Target, an endonuclease from Hyphomicrobiales (possibly a single domain): MAEDYSPNLFSDAPVRRRRSAAIVDPLGYKIVSVRLRLAEFESFSEQLLTLGLTSNLALRIAVRRIAGFLEIDAYTRQDLQEITSSIGQIADALNDMSRIASRDGRVDIERFESHRQQFGQEFAALDALLRTILNVSRRRQDGRRLLQESER

Starting minibinder: MAKYVKLLNKPFKIFKKAMFLILKSSDDDDDDDDDSDEKLEKNYKTARKAMKLMMKYFSPIKKEIEKEEQ

The site is largely helical, with nonpolar target residues such as L80, I87, L94, F112, F119, F123 and L126 among charged ones such as R77, E113 and D127. The binder offers two helices joined by an aspartate-rich loop. All structures and effects here are computed, and none is confirmed by experiment.

Each mutant is compared with the parent sequence, the best design so far. Changes always refer to the binder.

## Mutant 1

Q: What do F12T and M19W do in helix 1?

A: Predicted affinity falls sharply. F12 lies against target I87, G88 and A91, and M19 against L80 and L126. The mutant has no reliable pose, so lost packing and added crowding are only possible explanations.

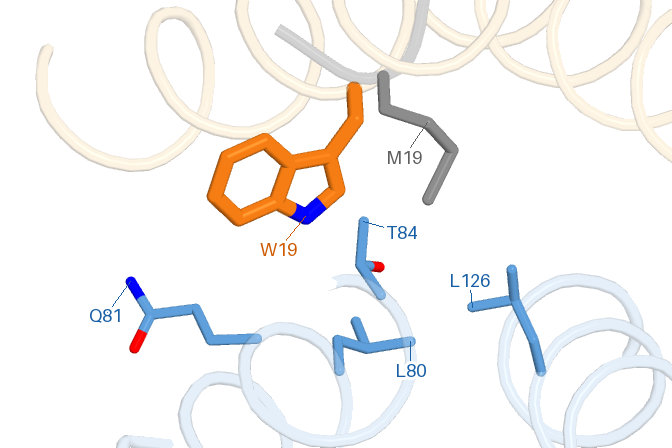
M19W near target L80, Q81, T84 and L126, with the old side chain gray, the new orange and the target blue. Here and below, any dashes link polar atoms that lie close in one sampled model; a bond that most other predictions lack is treated as absent in the text.

## Mutant 2

Q: How do I22S in helix 1 and E41W in helix 2 fare?

A: They are expected to reduce affinity. Serine loses a faint contact with target I72. Tryptophan packs against target L130 and L134, where glutamate only grazed L134, but the binder shifts. Extra nonpolar contact need not improve the whole fit.

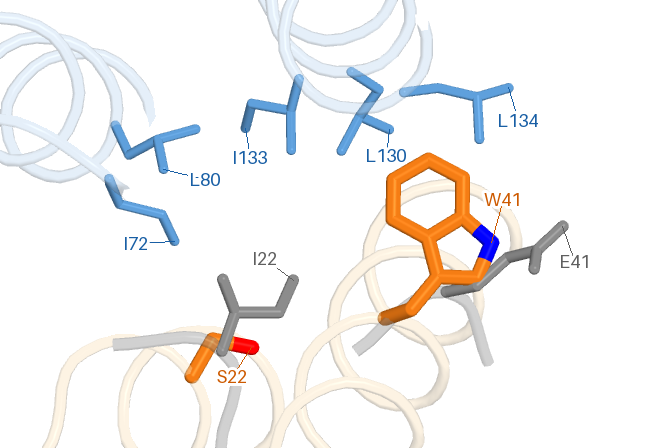
E41W and I22S with target I72, L130 and L134.

## Mutant 3

Q: What follows from I61L and E69D, late in helix 2?

A: The calculation strongly disfavors them. Leucine still meets target F112, while the shorter aspartate loosens contact with target I109. These modest differences do not explain so large an effect.

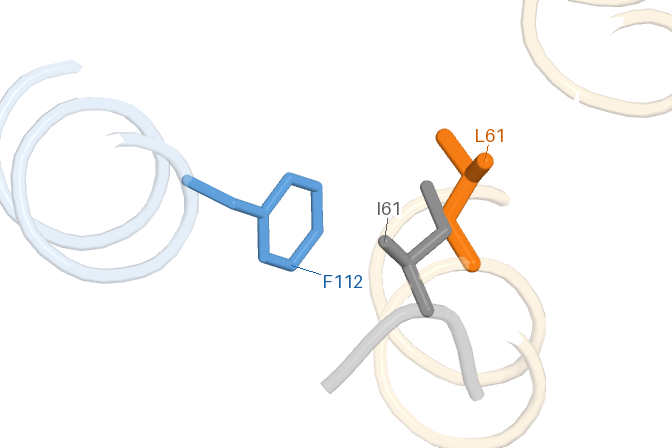
I61L beside target F112.

## Mutant 4

Q: What about D29P in the loop and M51L in helix 2?

A: Predicted affinity rises, and this becomes the parent sequence. Proline brushes target F69, where aspartate had no stable partner. Leucine keeps target I87, F119 and F123 but drops L126, and binder F12 loses target A91. A stiffer loop or a less flexible side chain at 51 could explain the gain.

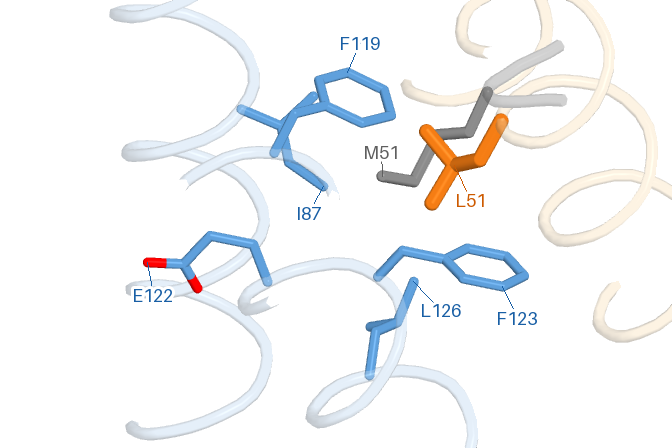
M51L among target I87, F119, F123 and L126.

## Mutant 5

Q: How does the N-terminus respond to M1I and V5T?

A: The pair is predicted to diminish binding. Isoleucine keeps target S98 and V107 but loses M97. Threonine gains a hydrogen bond to target S98 and loses contact with N95. The new bond apparently does not repay the reduced packing.

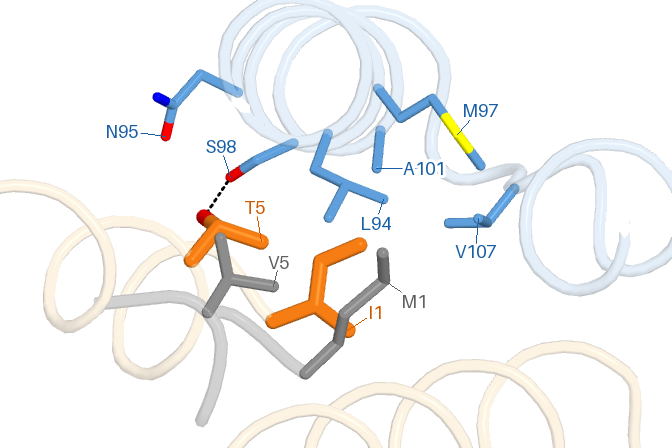
M1I and V5T near target N95, M97, S98 and V107.

## Mutant 6

Q: What happens with K52R and F58M in helix 2?

A: Predicted affinity falls steeply. Arginine only skims target F123, which lysine packed against. F58 spans target L94, F112, R116 and F119, whereas methionine reaches just the last two. A broad ring may be needed to fill this space.

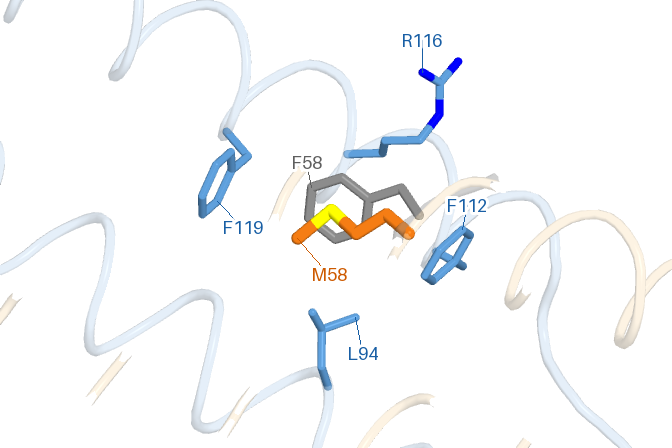
F58M with target L94, F112, R116 and F119.

## Mutant 7

Q: What comes of D27Y in helix 1 and R48F in helix 2?

A: They are expected to reduce affinity greatly, and no dependable pose emerges. D27 only grazes target R77, but R48 packs against target F123 and forms a salt bridge with D127. Phenylalanine cannot pair with that charge, which may contribute.

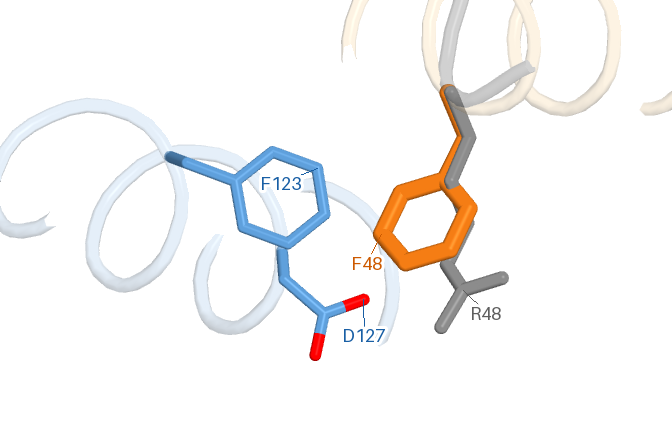
R48F beside target F123 and D127.

## Mutant 8

Q: How does V5T fare alongside I61V?

A: This pair is heavily disfavored by the calculation, with no trustworthy pose. V5 rests on target L94, N95 and S98, and I61 on target F112. Both mutants carrying T5 do poorly, which casts suspicion on it without isolating it.

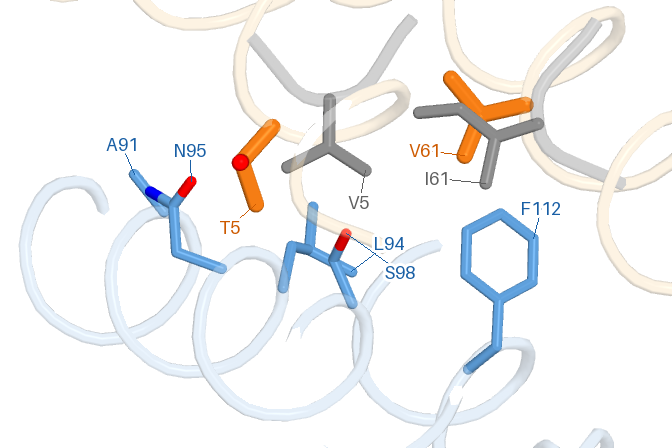
V5T and I61V with target L94, N95, S98 and F112, overlaid on the parent's pose.

## Mutant 9

Q: What do L40Y and Y44M do early in helix 2?

A: They are predicted to diminish binding severely. L40 contacts target L70 and L134, while Y44 covers target L130 and L134 and hydrogen-bonds to D127. The mutant's placement is uncertain, but moving the aromatic bulk by one helical turn may spoil the fit.

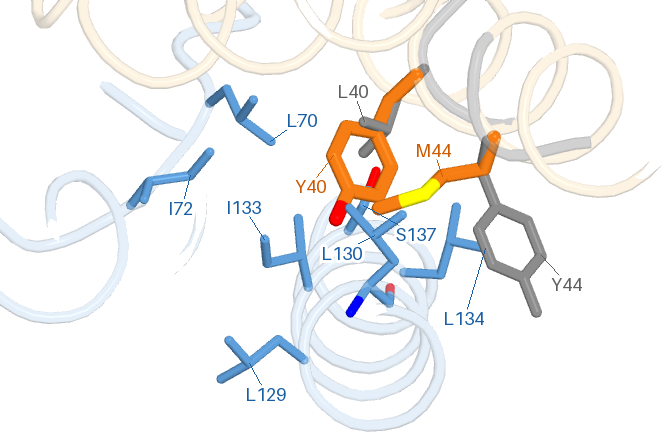
Y44M and L40Y near target L70, L130 and L134, overlaid on the parent's pose.

## Mutant 10

Q: What is the effect of F15Y in helix 1 and K62R in helix 2?

A: Predicted affinity holds about level, and the parent sequence stays. Tyrosine keeps target T84 and I87 and adds a hydrogen bond to T84, but both it and binder M19 lose target L126. Arginine preserves lysine's packing on target F112 and salt bridge to E113.

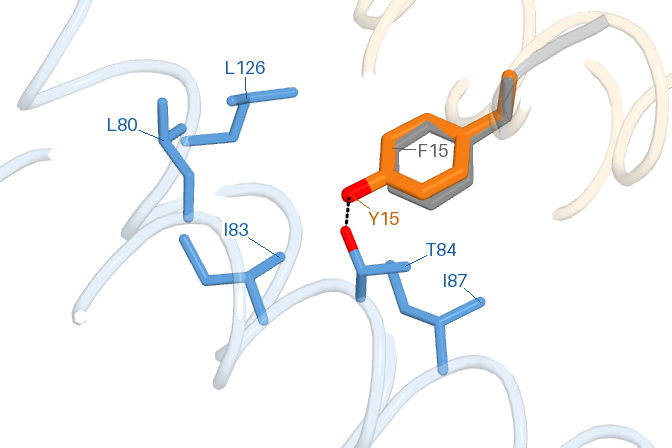
F15Y with target T84, I87 and L126.

## Mutant 11

Q: Where do D27G and L51I lead?

A: The calculation disfavors them. Glycine gives up a light touch on target R77, while isoleucine retains target I87, F119 and F123. Neighboring binder residues even gain contacts, so the cause is unclear, though both replacements generally form helices less readily than leucine.

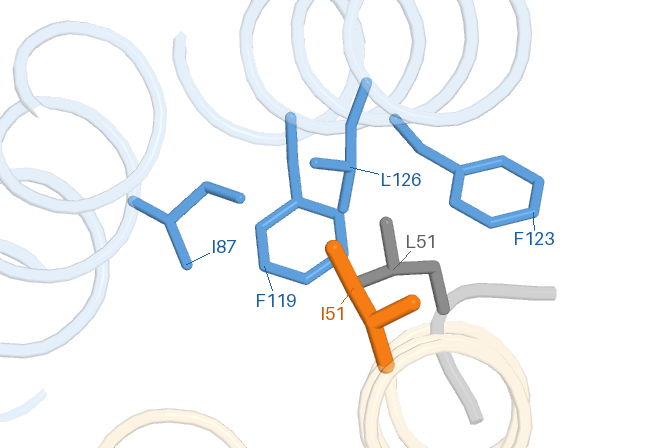
L51I among target I87, F119, F123 and L126.

## Mutant 12

Q: How do F12I and F58Q turn out?

A: Predicted affinity falls drastically, leaving no credible pose. The changes remove one ring from target I87 and G88 and another from target L94, F112, R116 and F119. Each position has now lost its ring in two poor mutants, suggesting that aromatic packing matters.

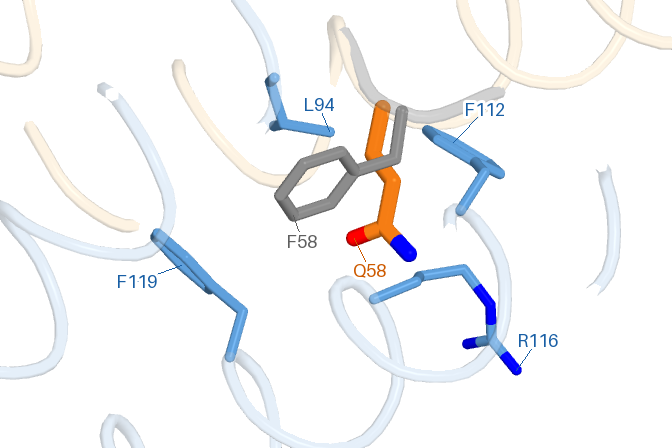
F58Q with target L94, F112, R116 and F119, overlaid on the parent's pose.

## Mutant 13

Q: What results from Y44L and K62M in helix 2?

A: They are expected to reduce affinity. Leucine keeps target L130 and L134, and methionine keeps target F112, but the hydrogen bond to D127 and salt bridge to E113 vanish. The binder also shifts, so those polar links may help position it.

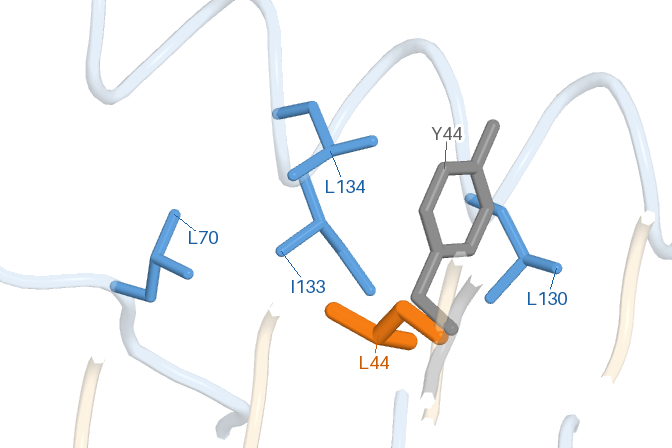
Y44L near target L70, L130, I133 and L134.

## Mutant 14

Q: What about M19I together with L51F?

A: The pair is strongly disfavored by the calculation. Isoleucine loses target L80 and only brushes T84 and L126. Phenylalanine adds target E122 and L126 to leucine's partners, while binder L23 loses target L80 and binder K62 nears the like-charged target R116. The larger ring may wedge the interface out of alignment.

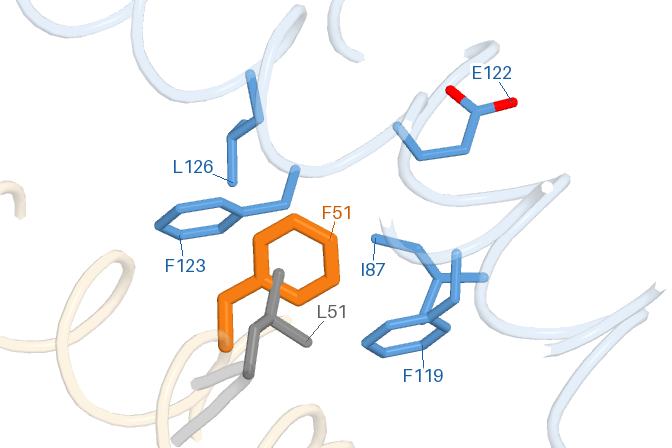
L51F among target I87, F119, E122, F123 and L126.

## Mutant 15

Q: What do L8F and D27S do in helix 1?

A: They are predicted to boost binding, and both join the parent sequence. L8 scarcely reaches target L94, whereas phenylalanine packs against A91, L94 and F119. Binder N9 also gains a hydrogen bond to target N95. Serine, like aspartate, just grazes target R77, so the ring filling spare space is the likelier cause.

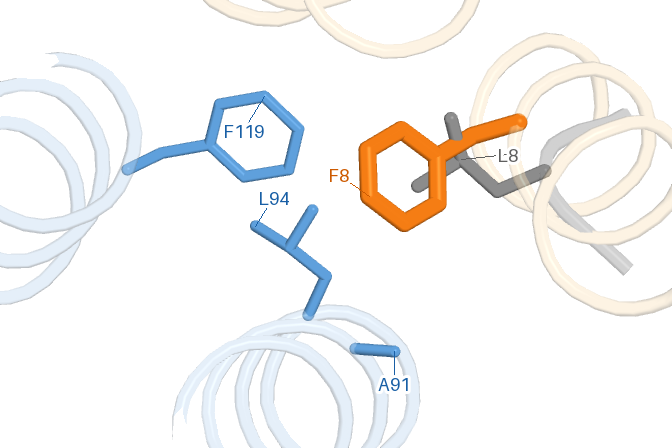
L8F with target A91, L94 and F119.

## Mutant 16

Q: How do D30L in the loop and M55W in helix 2 compare?

A: Predicted affinity is essentially unchanged, so neither is kept. Leucine forfeits a salt bridge to target R60. Tryptophan keeps target F119 but trades F123 for R116 and G120, suggesting room for bulk here.

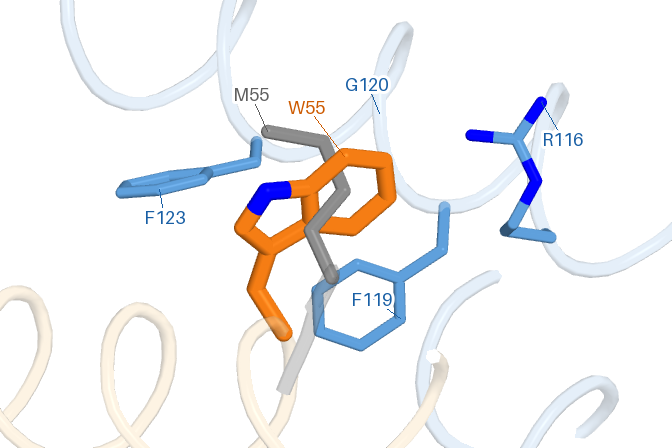
M55W near target R116, F119, G120 and F123.

## Mutant 17

Q: What follows from D32L in the loop and E41A in helix 2?

A: The calculation is largely indifferent, and the parent sequence remains. The salt bridge to target R64 disappears, packing on target L134 thins, and binder Y44 loses its hydrogen bond to target D127. These links appear dispensable here.

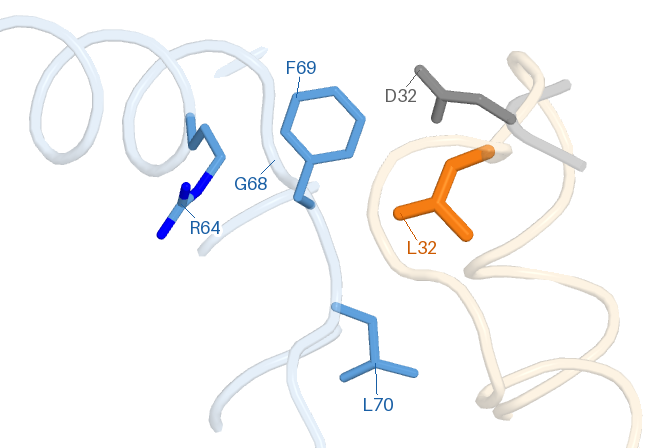
D32L near target R64, F69 and L70.

## Mutant 18

Q: What happens when I61V is paired with E69N?

A: Little change in affinity is expected, and neither is adopted. Valine still meets target F112. Asparagine replaces faint contacts to target V107 and I109 with packing on R106 and a hydrogen bond to the V107 backbone. Valine is therefore tolerable in this setting, unlike alongside V5T earlier.

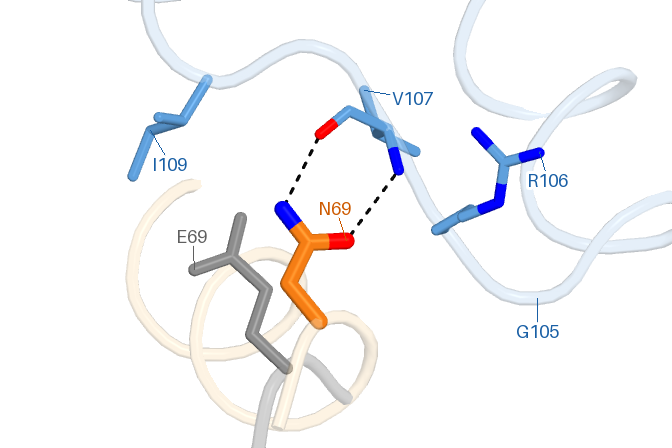
E69N with target R106, V107 and I109.

## Mutant 19

Q: How do I22V in helix 1 and D30S in the loop fare?

A: Predicted affinity barely moves, so the parent sequence stands. Position 22 swaps a faint contact with target L130 for others with I72 and L80. Serine exchanges the salt bridge to target R60 for a backbone hydrogen bond, again suggesting that this charge is optional.

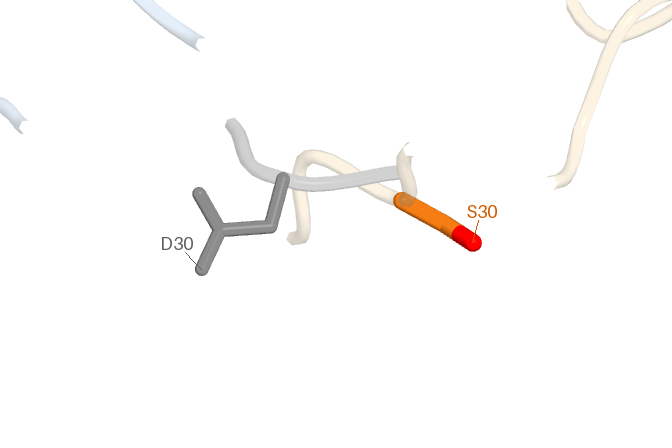
D30S, with no target residue close enough to be drawn.

## The resulting design

The best design is mutant 15, which carries L8F, D27S, D29P and M51L. It has a confidently modelled interface and is expected to bind far better than the start.

Final sequence: MAKYVKLFNKPFKIFKKAMFLILKSSSDPDDDDDDSDEKLEKNYKTARKALKLMMKYFSPIKKEIEKEEQ

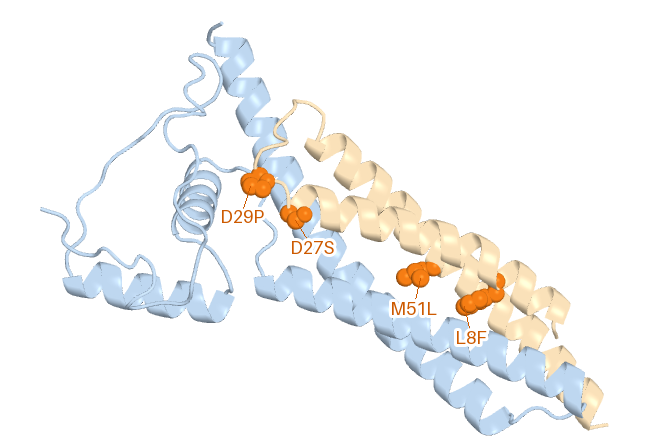
The final complex, with the target pale blue, the binder pale orange and the changed side chains as orange spheres.

Because the changes come in pairs, preferences at single positions are inferences. The predictions favor a continuous nonpolar face, with phenylalanine at binder positions 8, 12 and 58 covering target I87, A91, L94, F112 and F119. They favor leucine at 51 against target F119 and F123, methionine at 19 against L80 and L126, and an aromatic residue at 15 against T84 and I87.

Around that core, they favor keeping binder M1 and V5 near target S98, L40 and Y44 on target L134, and positive charges at 48 and 62 facing target D127 and E113. Binder S27 and P29 accompany the gains, while the loop charges at 30 and 32 seem replaceable.

The calculation disfavors mutants that remove the core rings or Y44, put threonine at 5, or place isoleucine or an aromatic residue at 19 or 51. Added bulk appears useful where space is unfilled, as at position 8, but extra contacts alone do not raise predicted affinity.